A minibinder against the N-terminal domain of a DjlA-type protein

The target is a protein containing a co-chaperone DjlA N-terminal domain. Its binding site is mostly helical, with nonpolar side chains bordered by loops that carry acidic residues.

Target sequence: MALWDRIKESAQAMQSQLEAKKNDLKSGAFRDASMAMCALVAAADGNIDPEERRKVAQLIATNEVLQNFPADDLRARFEANCDKLTADFDFGKVSILQEVAKAKKKPAEARAVIQIGIVIGGADGDFDKDEQAVVREACYTLGLPPHEFDL

Starting binder, 64 residues in four helices: SEREEIREFLRNLSPSRLNLYAYVASKMVDVEKFKEKFEEFKRYMREGRFREAAEALVDIIAAQ

Predicted starting complex, target first:
Amino acid sequence: MALWDRIKESAQAMQSQLEAKKNDLKSGAFRDASMAMCALVAAADGNIDPEERRKVAQLIATNEVLQNFPADDLRARFEANCDKLTADFDFGKVSILQEVAKAKKKPAEARAVIQIGIVIGGADGDFDKDEQAVVREACYTLGLPPHEFDL
Amino acid sequence: SEREEIREFLRNLSPSRLNLYAYVASKMVDVEKFKEKFEEFKRYMREGRFREAAEALVDIIAAQ
Repeated sequence: MALWDRIKESAQAMQSQLEAKKNDLKSGAFRDASMAMCALVAAADGNIDPEERRKVAQLIATNEVLQNFPADDLRARFEANCDKLTADFDFGKVSILQEVAKAKKKPAEARAVIQIGIVIGGADGDFDKDEQAVVREACYTLGLPPHEFDL
Repeated sequence: SEREEIREFLRNLSPSRLNLYAYVASKMVDVEKFKEKFEEFKRYMREGRFREAAEALVDIIAAQ
């Protein structure tokens, strides 16, 4: 398969997966796991700067699946997760991965959480090694093979 | 041409979808070879210059 065809197929499959499962993505477990995923990616290099917070706020406002939930509630949950990571990154990360694990029971929710992590990490066109590493860890937490997401 | 096909396709994408295509491309090409073009893409995306961002991505994909 030519390079462009492979790129198009992969990108369309990822986008289609989220859109097709929108009605299944309304649980508190998915909500909590998604905001934990956003915090992990925002803090992937050990710091959470204003630009990372702006990326997540923009995602919350515009992402079709996240619009299933009140935006102020999502932002509050994201910030609570960030506070734990800022207070102590190593212990906070354990707690935040437990939040991610809430989505493990439903494979559609688990996959959507990973797709959200990829979307937020790549929101400015830059999905670096640190961000990829935390999304890979989330894959393991959710029982998903990272290679399914080109990780 | 394939290059023109890619250009028209990418120009019709929303910014978030354009970002997704850039991510997928970055997993399938030699990122070090195209480092300057990926930096150019990222810069244009941050500036809201989405047509220029799409063109940088065309240069990456069509160079294969």

At the outset, binder Ile6, Phe9, Leu10, Tyr21 and Ile61 gather around target Trp4. The binder's second helix lies along target Ile7, Ala11 and Met14, and its third meets the target loop from Asp124 to Asp126. All structures and binding outcomes here come from computation, not from experiment. Each step mutates the parent sequence, meaning the best binder so far.

1. For Lys35→Arg, we would expect binding on par with the parent's. Neither side chain, in the third helix, holds a lasting contact with the target, so exchanging one positive group for another has little to act on. The parent stays.

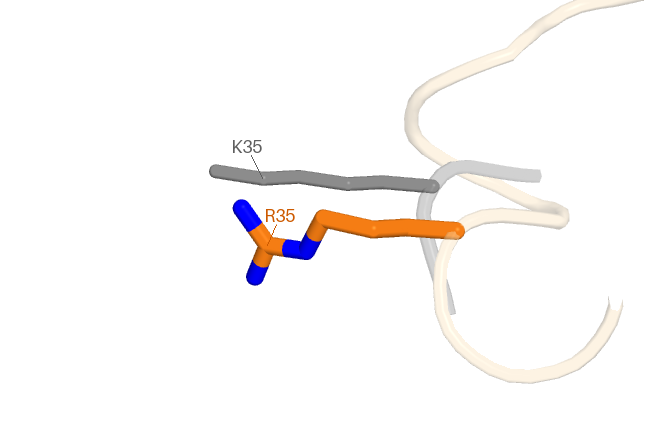
Lys35→Arg is shown with the old side chain gray and the new one orange, while target residues, blue in close-ups, are too distant to be drawn. Throughout, dashed lines are the polar contacts of just the one model drawn; only those that persist from model to model count as bonds in the text.

2. With Gln64→Asn, the predicted interaction is essentially unaffected. The binder's last residue rests against target Leu3 with either amide. A hydrogen bond from binder Tyr23 to the backbone of target Phe149 disappears at no evident cost. The mutation is not kept.

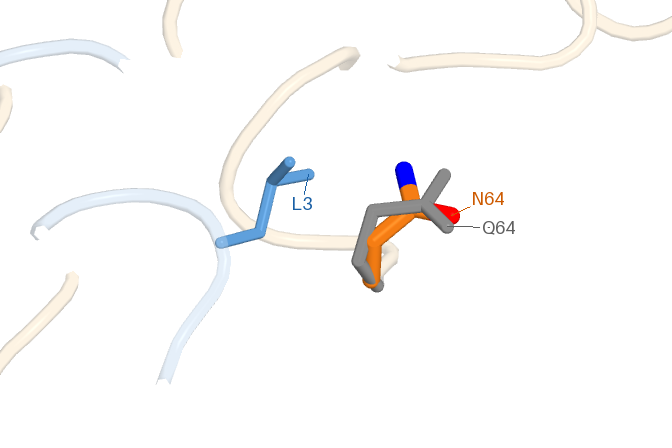
Gln64→Asn is shown beside target Leu3, with the old binder overlaid on the new pose.

3. Ser14→Asn + Glu36→Gly brings no appreciable change in computed affinity. Position 14 lies in the loop after the first helix and position 36 in the third helix, and neither engages the target steadily before or after. Both mutations are set aside.

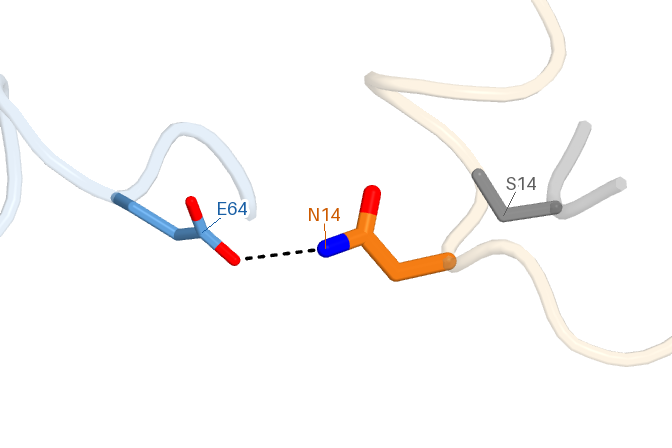
Ser14→Asn is shown with target Glu64.

4. Ser14→Asn alone shows about the same predicted binding as the parent. The amide, like the hydroxyl it replaces, finds no stable partner, so Gly36 does not seem to have masked a benefit in step 3. The parent is retained.

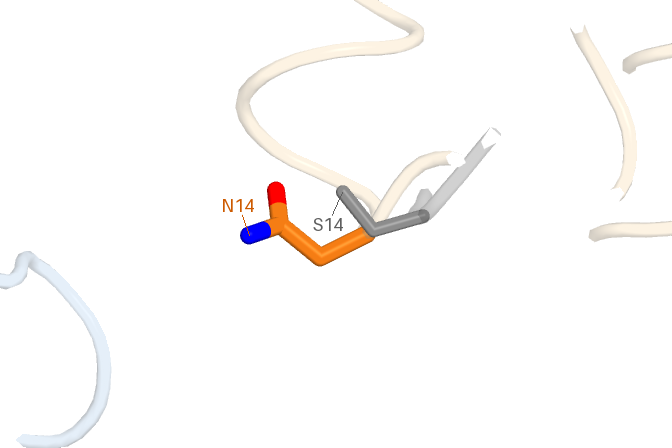
Ser14→Asn is shown with no target residue near enough to draw.

5. Arg46→Gln performs on par with the parent in the model. Arginine at this third-helix position has no persistent contact, and glutamine only grazes target Glu51 and Asp124. Arg46 stays.

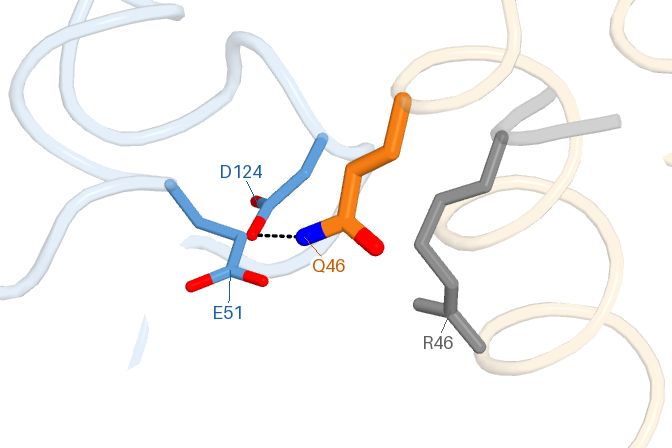
Arg46→Gln is shown with target Glu51 and Asp124.

6. For Lys27→Arg, we would expect binding much like the parent's. From the second helix, lysine donates hydrogen bonds to target Gln132 and the backbone of target Asp150. Arginine keeps only the latter, and binder Tyr23 loses its bond to target Phe149. The lost bonds appear to contribute little, and the parent stands.

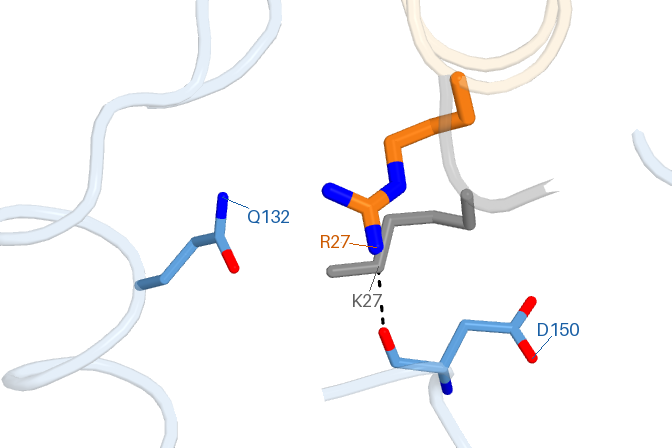
Lys27→Arg is shown with target Gln132 and Asp150.

7. With Glu2→Gln, the modelled interaction is about as strong as before. Charged or neutral, this first-helix residue merely brushes target Trp4. Elsewhere binder Pro15 meets target Thr62, and binder Tyr23 again releases target Phe149. The starting design remains the parent.

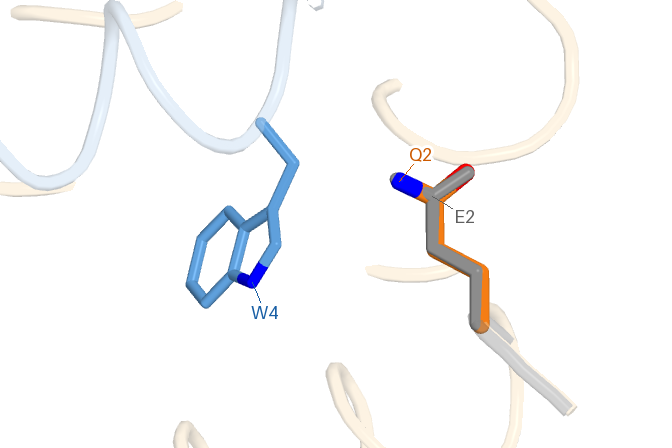
Glu2→Gln is shown near target Trp4, with the old binder overlaid on the new pose.

8. Arg11→Glu + Lys42→Glu gives a large gain in predicted affinity. Position 11, in the first helix, has no steady partner in either form. In the third helix, Lys42 lies against target Asp124, Gly125 and Asp126, forming a salt bridge with the last. Glu42 instead packs and pairs with target Lys55, despite the like charges of target Glu52 and Asp124 nearby. Binder Pro15 and Ser16 settle onto target Thr62, Ser16 adding a backbone hydrogen bond, while the bonds to target Phe149 and Gln132 lapse. The new charge pair plausibly reseats the binder, although this step cannot separate the two mutations. Both enter the parent sequence.

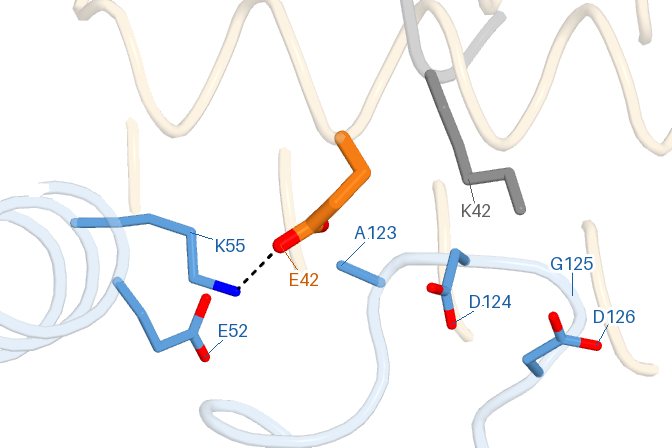
Lys42→Glu is shown with target Glu52, Lys55 and the loop from Ala123 to Asp126.

9. Val24→Ala + Ala56→Val shows essentially unchanged binding in the prediction. Valine 24, in the second helix, touches target Ile7 and Ala11, whereas alanine retains only Ala11. Position 56, in the fourth helix, stays out of the interface. Neither mutation is carried forward.

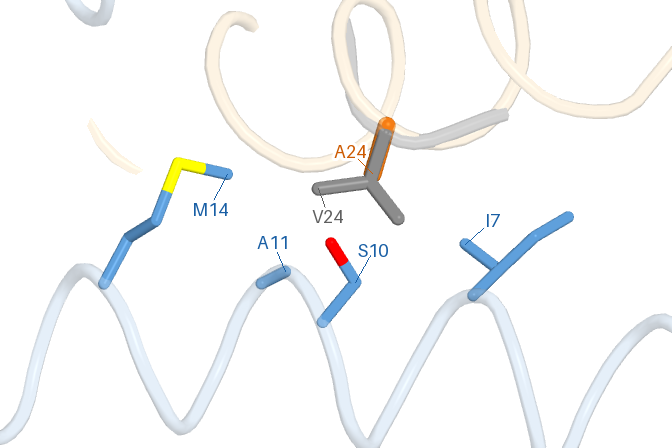
Val24→Ala is shown with target Ile7, Ser10, Ala11 and Met14.

10. Ser14→Asn, made on the present parent, is predicted to perform better. Serine only skims target Thr62, but asparagine packs against it and forms hydrogen bonds to its backbone and to target Glu64. Binder Arg46 also gains salt bridges with target Asp49 and Glu51. The same mutation is neutral in step 4, which suggests that step 8 has brought this loop within reach of partners for an amide. Asn14 is kept.

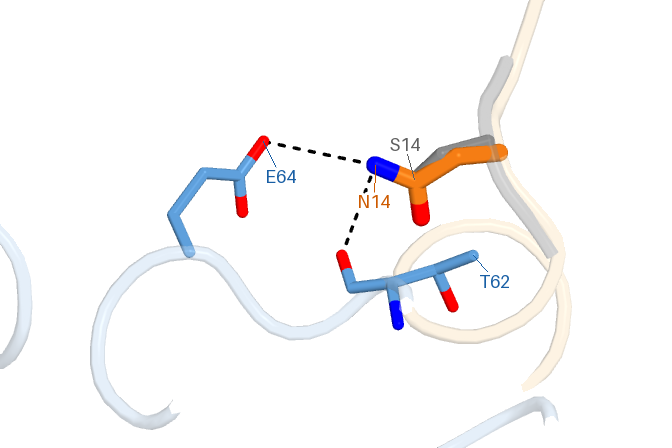
Ser14→Asn is shown with target Thr62 and Glu64.

11. For Lys35→Arg on this background, we would expect binding level with the parent's. Lysine has a marginal contact with target Asp126, and arginine has no steady one. Binder Met45 also slips off target Lys55 without apparent penalty. Lys35 stays.

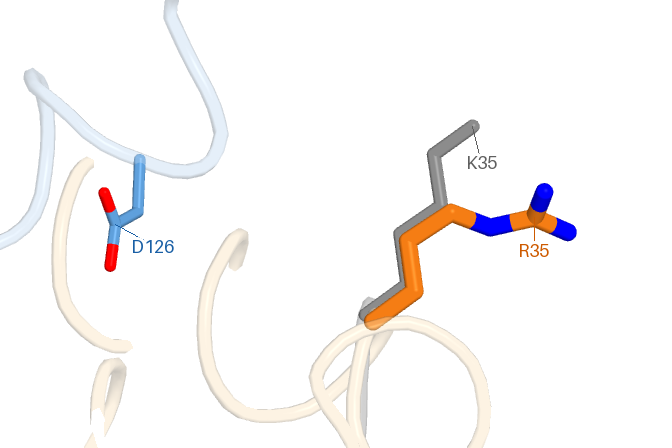
Lys35→Arg is shown with target Asp126.

12. With the reversion Glu42→Lys, the predicted interaction suffers greatly. The salt bridge to target Lys55 is gone, and the restored lysine scarcely reaches target Asp126. Binder Asn14 loses its bond to the target Thr62 backbone, and binder Asn19 loses its hold on target Leu59 and the Val119 backbone. Since Glu11 is still present, this isolates the importance of Glu42, whose pairing seems to position distant parts of the interface. Glu42 is retained.

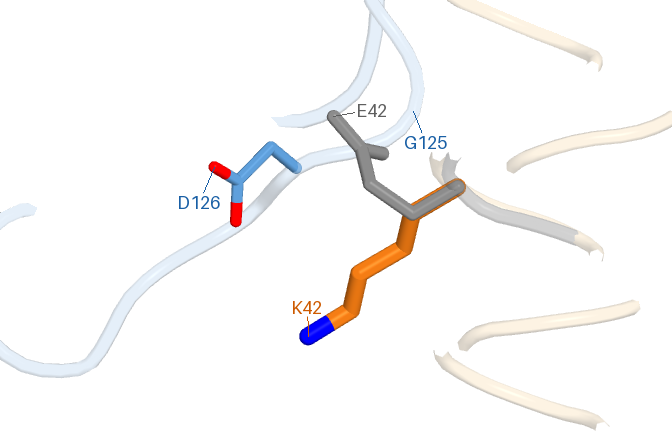
Glu42→Lys is shown with target Gly125 and Asp126, with the old binder overlaid on the new pose.

13. Leu20→Met brings a loss in computed affinity. Leucine, in the second helix, sits among target Ala11, Met14 and Val119. Methionine keeps the last two but trades Ala11 for Gln15. Binder Arg46 loses its bridge to target Glu51, while binder Met28 gains target Leu3. A branched side chain may fill this nonpolar patch better than a flexible, linear one. Leu20 stays.

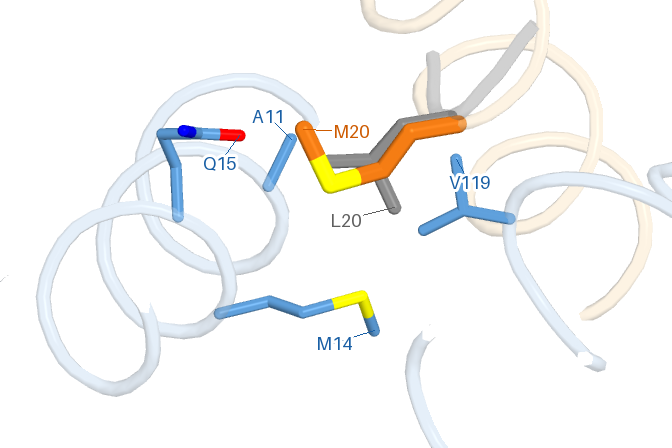
Leu20→Met is shown with target Ala11, Met14, Gln15 and Val119.

14. Val24→Ala alone shows no real change in predicted binding. Packing against target Ile7 and Ala11 fades to a light touch, and binder Glu42 leaves target Asp124. Binder Leu20 and Val31 pick up target Gln15 and Phe127, respectively, perhaps in compensation. As in step 9, valine's bulk appears dispensable, but the parent is unchanged.

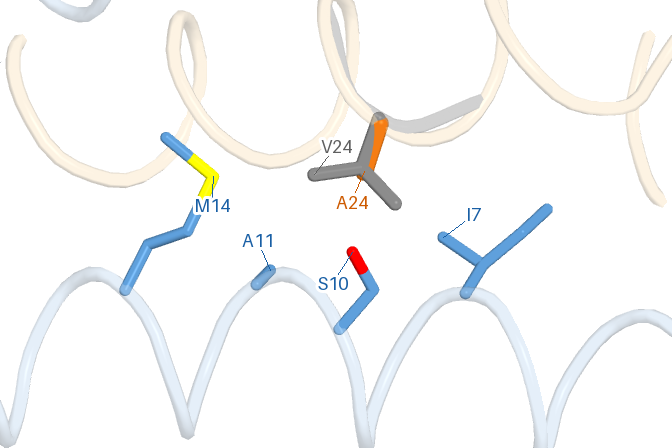
Val24→Ala is shown among target Ile7, Ser10, Ala11 and Met14.

15. Phe9→Tyr performs far worse than the parent in the model. The first-helix ring still lies against target Trp4 and Lys8, and even adds a hydrogen bond to target Gln12. Binder Met28 replaces Val29 against target Leu3. These contacts do not explain so large a loss, though the cost of stripping water from the hydroxyl may contribute. Phe9 stays.

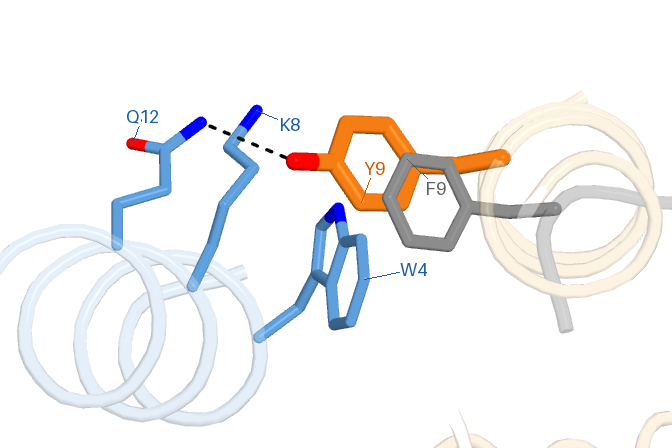
Phe9→Tyr is shown with target Trp4, Lys8 and Gln12.

16. For Ala25→Ile, we would expect stronger binding than the parent's. Alanine, in the second helix, hardly reaches target Ile7, whereas isoleucine packs against it, probably filling a nonpolar gap. Binder Met28 again replaces Val29 at target Leu3, but that exchange also accompanies the loss in step 15 and is a less likely cause. Ile25 joins the parent sequence.

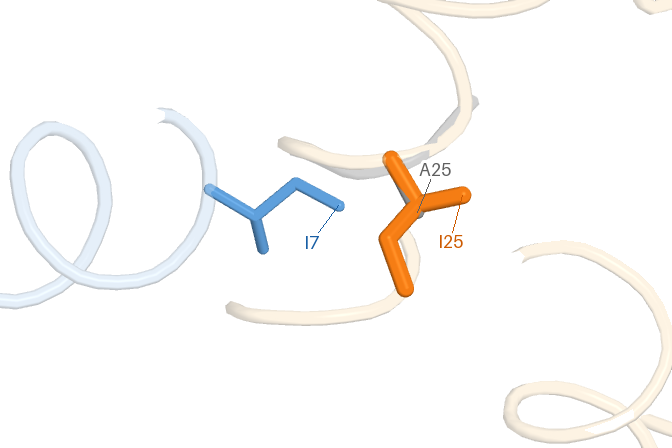
Ala25→Ile is shown with target Ile7.

17. With Tyr21→Phe, the modelled interaction suffers severely. Both rings reach from the second helix to target Trp4, Ile7, Lys8 and Ala11, so local contacts offer no explanation. Farther away, binder Asn14 loses its bond to the target Thr62 backbone, and binder Asn19 loses target Leu59 and its bond to the Ile120 backbone, while new contacts form at target Met1, Gln15 and Val119. The hydroxyl may help set the binder's position indirectly. Tyr21 is retained.

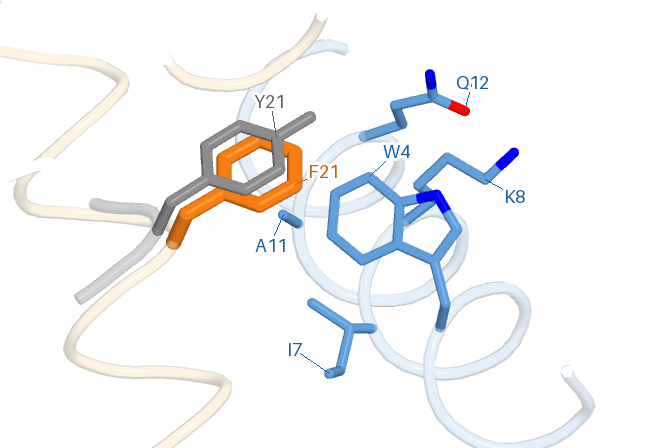
Tyr21→Phe is shown with target Trp4, Ile7, Lys8, Ala11 and Gln12.

18. Asn14→Gln + Val31→Leu gives a large loss in predicted affinity. In the parent, Asn14 bonds to target Thr62 and Glu64, and Val31, in the third helix, lightly touches target Asp126 and Phe127. The variant cannot be placed reliably on the target, so its contacts are unknown. Each side chain grows by one carbon, and either or both could be responsible. Neither is kept.

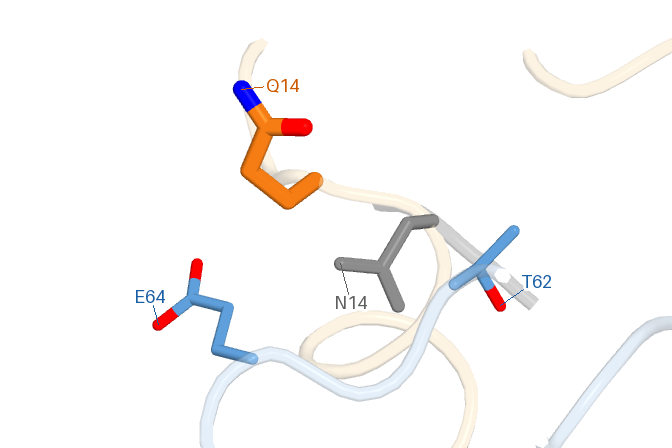
Asn14→Gln is shown with target Thr62 and Glu64.

19. Gln64→Leu shows poorer predicted binding. The terminal residue still contacts target Leu3, but binder Ile61 comes away from target Ile7, while binder Glu2 gains a bond to the target Met1 backbone. Since asparagine is tolerated in step 2, on an earlier parent, this chain end may prefer a polar amide, with leucine disturbing the packing nearby. Gln64 stays.

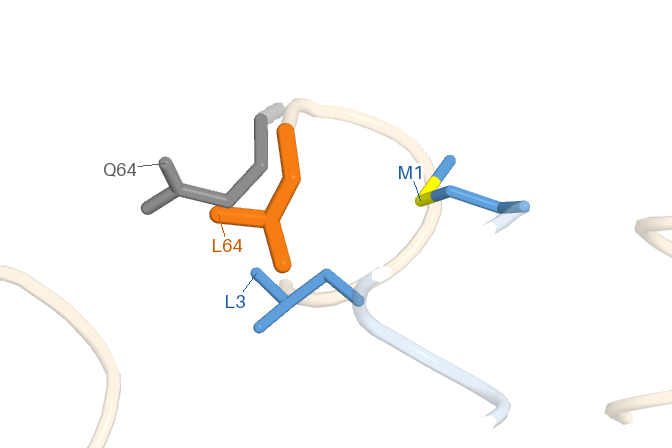
Gln64→Leu is shown with target Met1 and Leu3.

The best design is that of step 16, carrying Arg11→Glu + Ser14→Asn + Ala25→Ile + Lys42→Glu. It is predicted to bind far better than the starting design, and its interface is modelled with confidence.

Final sequence: SEREEIREFLENLNPSRLNLYAYVISKMVDVEKFKEKFEEFERYMREGRFREAAEALVDIIAAQ

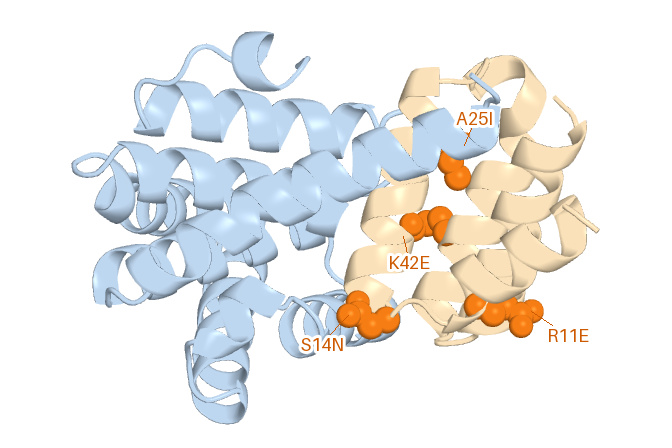
The whole final complex is shown with the target pale blue, the binder pale orange and the side chains that differ from the start as orange spheres.

The predictions favor a close nonpolar fit along the target's first helix. Binder Ile6, Phe9, Leu10, Tyr21 and Ile61 surround target Trp4, a bulky Ile25 covers target Ile7, and a branched Leu20 lies between target Ala11, Met14 and Val119. The two aromatic positions have distinct needs: phenylalanine at binder position 9 and tyrosine at 21.

They also favor polar anchors on the target stretch from Asp49 to Glu64. The best supported are an acidic residue at binder position 42, facing target Lys55, and, with that in place, asparagine at 14 for target Thr62 and Glu64. Binder Ser16, Arg17 and Arg46 add hydrogen bonds or salt bridges there. Binder positions 24 and 35 tolerate the modest changes tried. The predictions argue against lysine at 42, methionine at 20, leucine at 64, lengthening 14 and 31 together, and adding the hydroxyl at 9 or removing it at 21.